Q: What stands out on the face of this target, a DUF3109 family protein from Bacteroidota?

A: Its own first residue. The methionine that begins the chain lies in the middle of the site, flanked by greasy side chains and ringed by acidic ones. Facing it is a minibinder of 70 residues, whose first two helices make the contacts. Each design below is a computer model, and how well it binds is likewise a computed prediction, not a laboratory result.

Target sequence: MFEIHDILISDDLYERKFLCDLNSCKGACCVEGDSGAPLEEEECSKLEEIFSDVRPYMRPEGIKAVQEQGVFVVDSDNDLVTPLVNNRECAYVYFAKDGGTRCAIESAYKEGKIDWKKPISCELFPVRVTEYPTFTAVNVQFLDICESACSLGKALEIPVYKFLKDPLIKRFGKEWYTEMEKIAGG

Starting binder sequence: SLRRMLREMRRELNRELYEIMERIEERKRARRRGRSANAAEDLAESDAEARRFQRAWRIYKALEALVAAQ

Structure prediction before any mutation:
Amino acid sequence: MFEIHDILISDDLYERKFLCDLNSCKGACCVEGDSGAPLEEEECSKLEEIFSDVRPYMRPEGIKAVQEQGVFVVDSDNDLVTPLVNNRECAYVYFAKDGGTRCAIESAYKEGKIDWKKPISCELFPVRVTEYPTFTAVNVQFLDICESACSLGKALEIPVYKFLKDPLIKRFGKEWYTEMEKIAGG
Amino acid sequence: SLRRMLREMRRELNRELYEIMERIEERKRARRRGRSANAAEDLAESDAEARRFQRAWRIYKALEALVAAQ
């Protein structure tokens, strides 16, 4: 475990290497979680602004969940999260004809309808950021379904911190990420 | 050696962090599903657990600094 600017970082960001394309398991977090994806306040405002552009990509069940709960939810811990369908999958998920799991927000982004890809917590998957009253912790979330899917491909042997460089810079800044690189080189 | 002992302590704290984060997340899931007998006590326990861990990490950092000064 390491500390950079009062952020506690698991060894797994350096030592964990993915053996496959993470795109094949990105949808797992949308269907396996018991809570919605964490949201920043600015992201909640963004969802309110863009919902009409995302709605065409959503399942009827997801649209109903948003109509009943809102585009975001404040949970019992006062955390901002995406709404769930029947307390299971994220309201913004849909299932493609090929059986693949897709995010309606990301699909709207890829088709040029919106200029925001998806929540930063979803971009960081499988990296989890947890904010406690006195510190922030960063670790790698292990999902059995993602590990099995990753074992089917040729290894790139890229550490998690390198694979997720762009979202880590978005979340913590370039100066912070430079310190991560020094630890790996050191 | 003292340096070997510090490396082992750091790795143990790394495992403890993972376990604490999982327990806190599981309590949060139980609260969201309405399966917590006392949500306020679960929140307080999660906060106390996180604070105890941070103190343990601060002790490790102090020991690391003392060993590095030798």

Q: How does the starting binder meet this site?

A: Helix 1 of the binder runs past target Met1 and on toward a cluster of acids. Its Arg10 and Asn14 hold the Met1 and Asp11 region, Leu17 and Met21 cover Met1 and Ala137, and Lys28, Arg29, Arg31 and Arg33 pair with Asp34, Asp77 and Asp79. From helix 2, Ala50, Phe53 and Trp57 pack around Tyr132, Phe135, Met1, Phe2 and Leu8, while Arg58 pairs with Glu3 and Asp6. This design is the first template; a variant replaces it only by ranking better.

Variant 1: R10M + Q54F

Q: What happens when two polar side chains become greasy? In the template, Arg10 on helix 1 hydrogen-bonds to the backbone of target Met1, packs against Phe2 and forms a salt bridge with Asp11. Gln54 on helix 2 hydrogen-bonds to Thr134, both side chain and backbone, and rests against Phe135.

A: The variant ranks far worse, and the template stays. The model no longer places the binder reliably, so no new contacts can be read. A likely reason is that methionine cannot replace arginine's charge beside Asp11, though the two mutations are not tested apart.

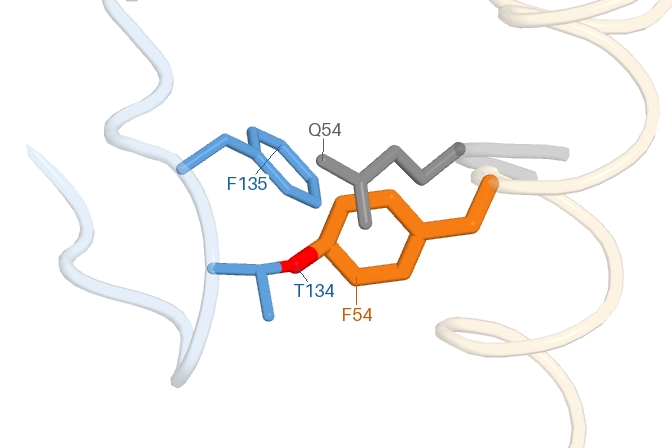
Close-up of Q54F with target residues Thr134 and Phe135; the old side chain is gray, the new one orange and the target blue. Dashes in these pictures mark polar contacts in a single prediction; the text counts only contacts that most of the models share.

Variant 2: R51A + Q54R

Q: What if a positive charge leaves one helix 2 position and appears at another? Arg51 only grazes target Pro133 and Thr134. Gln54 has the Thr134 hydrogen bonds and Phe135 packing already described.

A: This variant outperforms the template in silico and becomes the new one. Arg54 now forms salt bridges with target Glu3 and Asp6 while still packing against Thr134 and Phe135; Ala51 keeps a faint touch on Thr134. Elsewhere, binder Tyr18 gains contacts with Ser10 and Asp12. The new charge pairing probably helps, but the pair of mutations shares the credit.

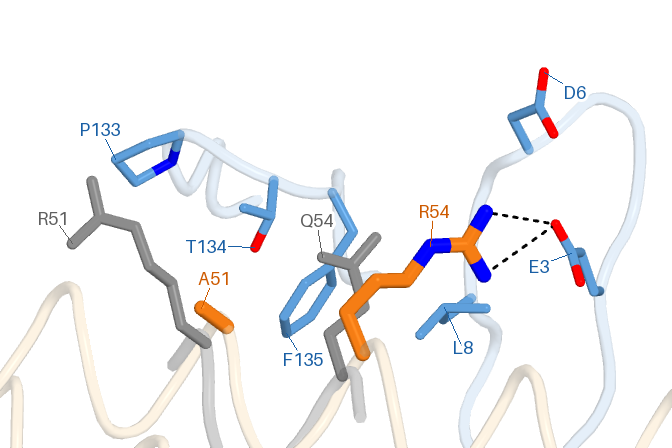
Close-up of Q54R and R51A with target residues Glu3, Asp6, Leu8, Pro133, Thr134 and Phe135.

Variant 3: R31K + F53R

Q: Can helix 2 carry a charge where it now carries an aromatic ring? Phe53 packs against target Met1, Leu8 and Phe135. On helix 1, Arg31 forms a salt bridge with Asp77, and lysine would keep its charge.

A: By the score, the variant is far inferior, so the template is kept. The binder has no dependable placement in the model. Putting a charged side chain among Met1, Leu8 and Phe135 is the likelier problem, although R31K is never tested alone.

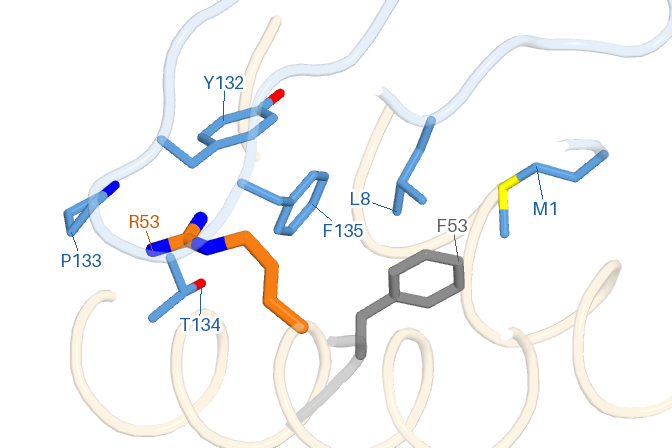
Close-up of F53R, laid onto the earlier design's pose, with target residues Met1, Leu8, Tyr132, Pro133, Thr134 and Phe135.

Variant 4: N14D

Q: Does a negative charge suit helix 1 next to target Asp11? Asn14 packs against Met1 and Asp11 and hydrogen-bonds to the backbone of Asp11.

A: The variant ranks about level with the template, which is retained. Asp14 keeps those contacts and adds a hydrogen bond to Ser10, but it also sits near the like charge of Asp11. Leu17 loses Phe135, and Tyr18 loses Ser10. The gain and the repulsion may roughly cancel.

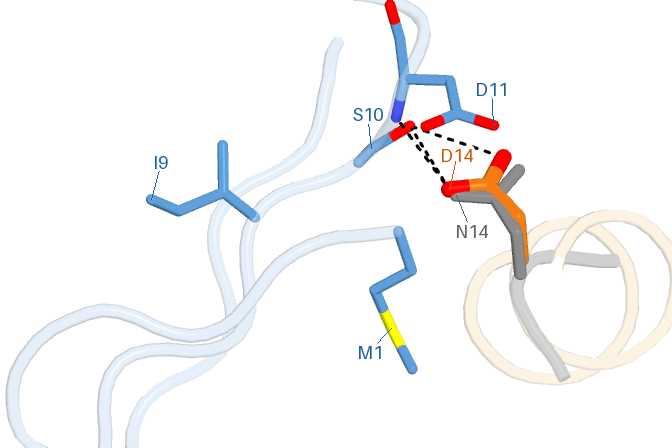
Close-up of N14D with target residues Met1, Ile9, Ser10 and Asp11.

Variant 5: L17I + R29K

Q: How much does the exact shape of a greasy side chain matter? Leu17, in the middle of helix 1, packs against target Met1, Phe135 and Ala137. Arg29, further along, lies against Asp34.

A: Conservative as it looks, the variant underperforms in silico by a large margin and is not carried forward. Ile17 keeps Met1 and Phe135 but loses Ala137, while Lys29 still lies against Asp34. Some packing by Tyr18, Met21 and Arg54 also disappears. The branched shape of isoleucine may fit less well here, but these modest losses do not fully explain so large a drop.

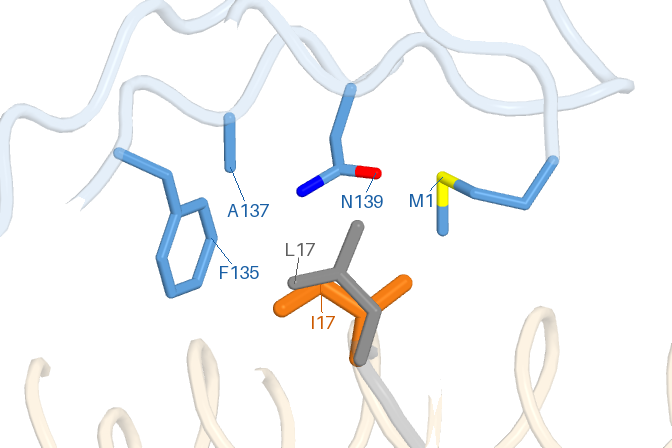
Close-up of L17I with target residues Met1, Phe135, Ala137 and Asn139.

Variant 6: L17F + R32E

Q: Would a larger ring serve better at position 17, with a charge reversal at position 32? Leu17 covers target Met1, Phe135 and Ala137. Arg32 hydrogen-bonds to Ser35, packs against it and forms a salt bridge with Asp75.

A: The variant ranks worse, leaving the template in place. Phe17 reaches Leu8 and Ser10 but gives up Phe135, and Asn14 loses its contacts with Asp11. Glu32 now lies near Asp34 and Asp75, both negative like itself. New salt bridges from Glu25 to Arg128 and from Lys28 to Asp77 do not make up the difference. Repulsion at position 32 is a plausible cause, but the ring may contribute too.

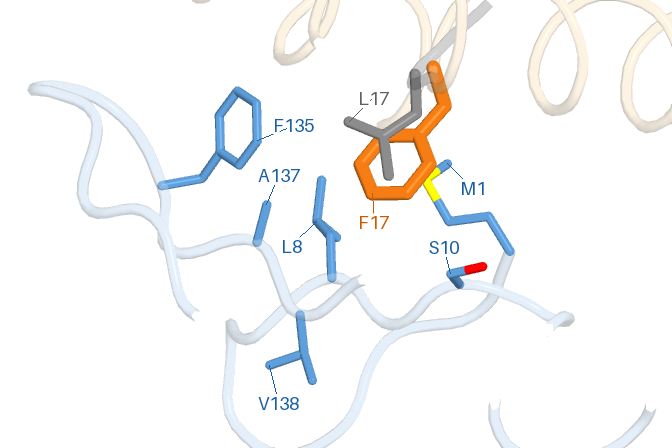
Close-up of L17F with target residues Met1, Leu8, Ser10, Phe135, Ala137 and Val138.

Variant 7: N14Y + R31Y

Q: Can two tyrosines take over from a small polar residue and a charged one? Asn14 packs against target Met1 and Asp11 and hydrogen-bonds to the Asp11 backbone. Arg31 pairs with Asp77.

A: Far inferior by the score, the variant is dropped. Its modelled placement is too uncertain to give contacts. Tyrosine is much bulkier than asparagine and lacks arginine's positive charge, so either change could do harm; the result does not say which.

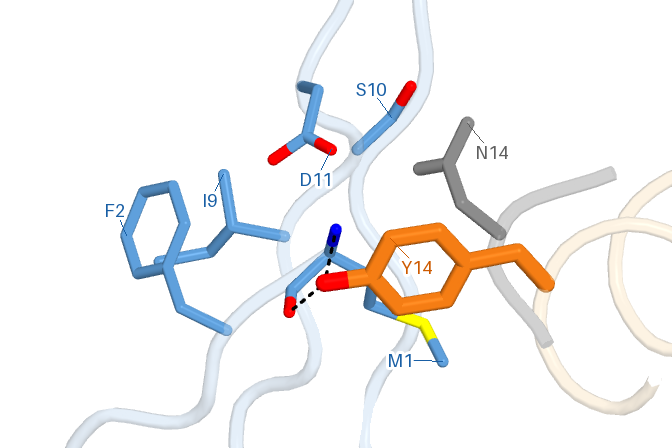
Close-up of N14Y with target residues Met1, Phe2, Ile9, Ser10 and Asp11.

Variant 8: K28E

Q: What does reversing one charge do near the acidic cluster? Lys28, on helix 1, packs against target Asp77 and forms a salt bridge with Asp79.

A: The variant ranks far worse, and the template is unchanged. No reliable binding arrangement emerges from the model. With only one mutation, the loss belongs to this position: glutamate probably repels the aspartates that lysine attracts.

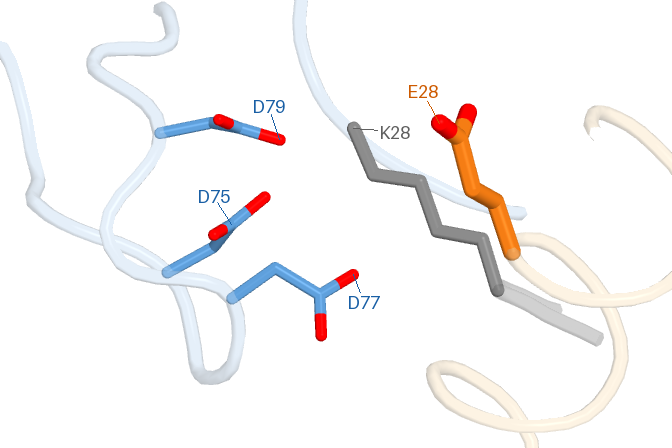
Close-up of K28E with target residues Asp75, Asp77 and Asp79.

Variant 9: N14W + D47I

Q: Is there room for tryptophan at position 14? Asn14 makes its usual contacts with target Met1 and Asp11. On helix 2, Asp47 packs against Pro133, and isoleucine would take its place.

A: In silico, the variant underperforms heavily, and the template remains. Again the binder's position cannot be trusted. The size of tryptophan is a reasonable suspect, since asparagine sits close to Met1 and Asp11, but D47I could also be involved.

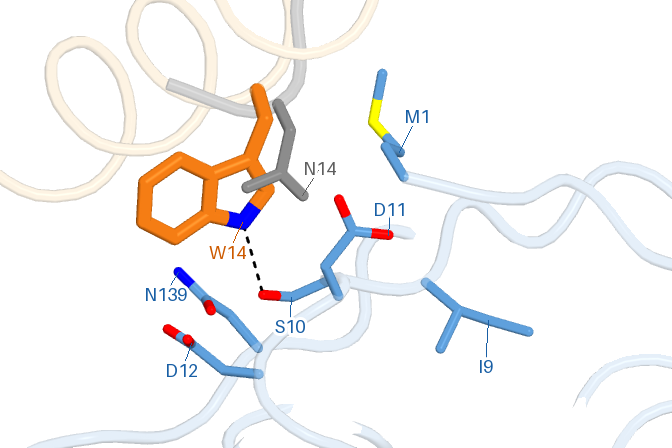
Close-up of N14W with target residues Met1, Ile9, Ser10, Asp11, Asp12 and Asn139.

Variant 10: L13A + E22D

Q: What if two helix 1 side chains are simply trimmed? Leu13 makes only slight contact with target Met1. Glu22 forms a salt bridge with Arg128.

A: A far worse ranking follows, and neither mutation is kept. The model offers no settled pose. Aspartate keeps the negative charge but is shorter than glutamate, which may weaken the pairing with Arg128. L13A could matter as well, and nothing here separates them.

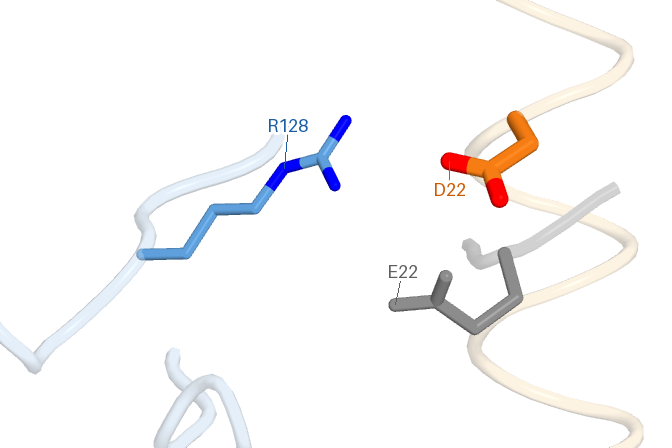
Close-up of E22D with target residue Arg128.

Variant 11: R11H + L13V

Q: Do positions with little target contact tolerate change? Arg11 has no steady partner on the target, and Leu13 only grazes Met1.

A: Surprisingly, this variant is far inferior by the score, and the template holds. Its placement is not reliable enough to interpret. The contacts offer no explanation, because so little touches the target at either position beforehand.

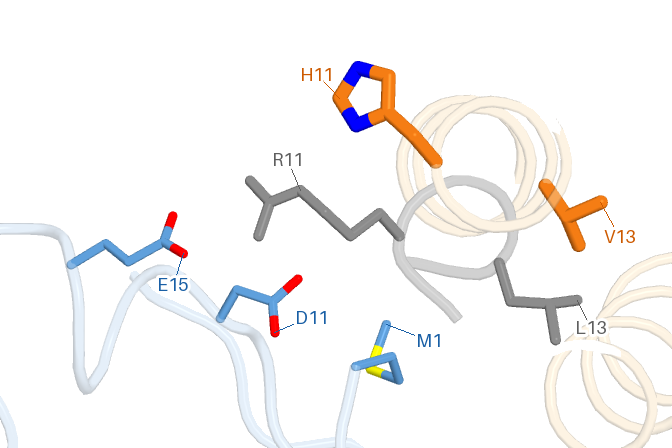
Close-up of R11H and L13V with target residues Met1, Asp11 and Glu15.

Variant 12: A50G

Q: Can helix 2 lose its small side chain where it meets two target rings? Ala50 packs against Tyr132 and Phe135.

A: The variant ranks better and becomes the template. Gly50 keeps only a light touch on both rings. Leu17 moves from Phe135 to Leu8 and Ser10, and its backbone hydrogen-bonds to Asn139, while Tyr18 loses Ser10. Less bulk at position 50 may ease crowding, though the contact changes alone do not prove it.

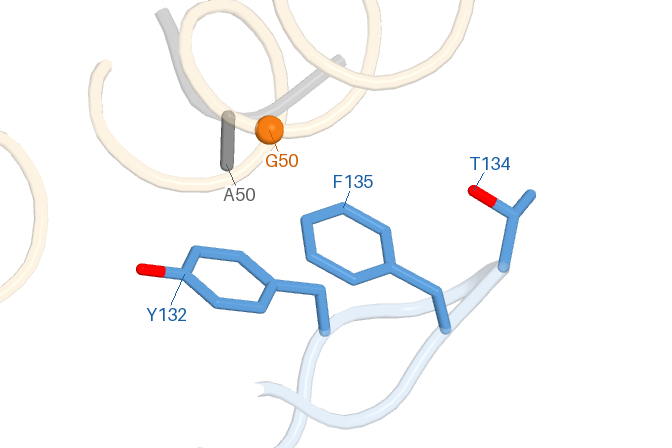
Close-up of A50G with target residues Tyr132, Thr134 and Phe135.

Variant 13: A39L

Q: Does a larger greasy side chain help at the edge of the site? Ala39, at the start of helix 2, makes slight contact with target Ser76.

A: The variant neither gains nor loses meaningful rank, so the template continues. Leu39 packs against Asp77, while Lys28 loses its own packing there. Leucine has little greasy surface to cover beside an aspartate, which may be why the extra size brings no benefit.

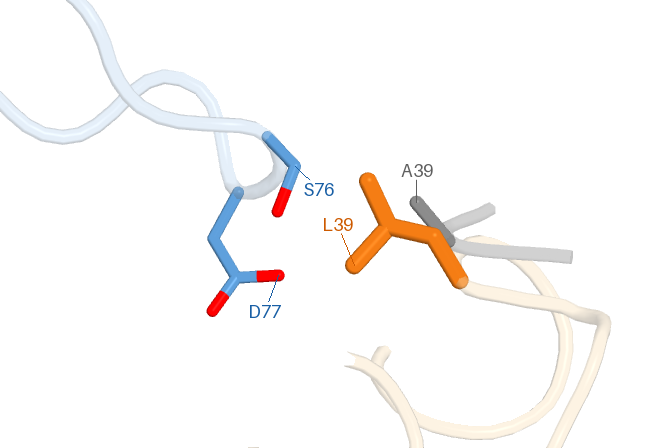
Close-up of A39L with target residues Ser76 and Asp77.

Variant 14: M21F + R54A

Q: What if helix 1 gains a ring while helix 2 gives up a charge? Met21 packs against target Arg128 and Asn139. Arg54 forms salt bridges with Glu3 and Asp6 and packs against Phe135.

A: By the score, this variant and the template are nearly equal, and the template is retained. Phe21 keeps Arg128 and exchanges Asn139 for Gln141. Ala54 still meets Phe135 but has no charge to offer the acids. One mutation may offset the other, or both may matter little; the contacts cannot decide.

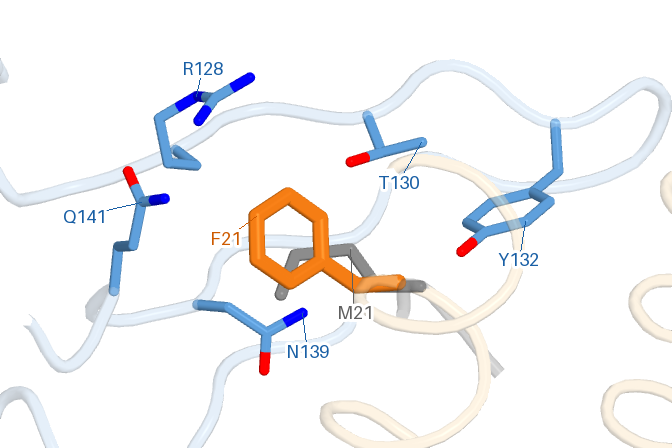
Close-up of M21F with target residues Arg128, Thr130, Tyr132, Asn139 and Gln141.

Variant 15: R32K

Q: Are arginine and lysine interchangeable at position 32? Arg32, late in helix 1, packs against target Asp34 and Ser35 and forms a salt bridge with Asp77.

A: In rank there is little to choose between them, and the template keeps its arginine. Lys32 stays against Asp34 and Ser35 and hydrogen-bonds to the Asp34 backbone. Lys28 picks up a salt bridge with Asp77, and Met21 reaches Gln141. Keeping the positive charge probably explains the tolerance.

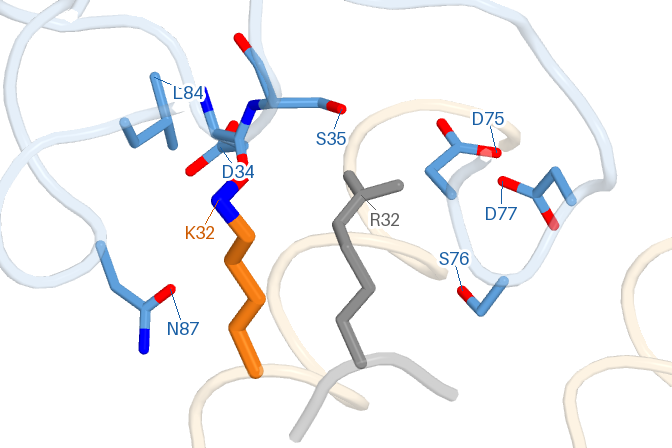
Close-up of R32K with target residues Asp34, Ser35, Asp75, Ser76, Asp77, Leu84 and Asn87.

Variant 16: Y18K + I24V

Q: Could helix 1 use another positive charge, together with a slimmer greasy residue? Tyr18 packs against target Asn139 and Phe142. Ile24 packs against Tyr132.

A: The variant outperforms the template in silico and replaces it. Lys18 forms a salt bridge with Asp12 and keeps Asn139. Val24 holds Tyr132 and adds Thr130, while Met21 gains Thr130, Ala137 and Val138. Leu17 gives up several contacts in exchange. The new charge pairing is a likely benefit, but the mutations arrive together and share the credit.

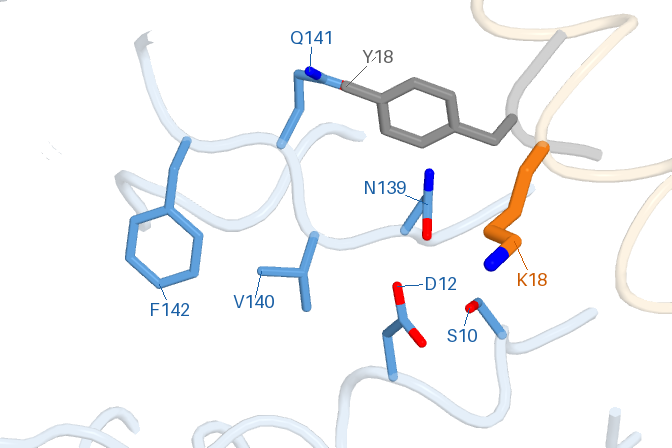
Close-up of Y18K with target residues Ser10, Asp12, Asn139, Val140, Gln141 and Phe142.

Q: Which design finishes best?

A: The last variant does. It carries Y18K, I24V, A50G, R51A and Q54R, and it ranks far better than the starting design, with a confidently predicted interface.

Final binder sequence: SLRRMLREMRRELNRELKEIMERVEERKRARRRGRSANAAEDLAESDAEGARFRRAWRIYKALEALVAAQ

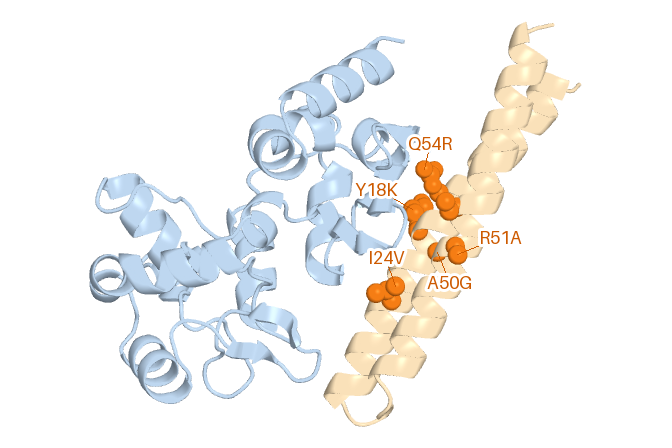
The whole final complex, with the target pale blue, the binder pale orange and the side chains that differ from the start shown as orange spheres.

Q: What does this target want from a binder?

A: The predictions favor a greasy center with positive charges around it. At the center, Phe53 and Trp57 gather around target Met1, Leu8 and Phe135, and Leu17 adds to the cover over Met1. Leucine is the safest choice at position 17, since the variants with isoleucine and phenylalanine both rank lower, though each has a second mutation. A charge at position 53 looks unwise, with the same caution.

Around that center, the target's acids call for lysine or arginine. Position 28 gives the clearest lesson, because K28E alone ranks far worse. Position 32 accepts either basic residue, while glutamate there appears in a poorer variant. Lys18 and Arg54 both arrive in improved designs, yet removing Arg54's charge alongside M21F costs little, so its value is unsettled.

Size matters too. Position 14 favors a small polar side chain: aspartate matches asparagine, whereas the variants with tyrosine and tryptophan fall far behind, each with a partner mutation. At position 50, glycine is favored over alanine. Finally, few contacts do not make a position free to change: both variants that alter Leu13 rank far worse, for reasons the contacts leave open.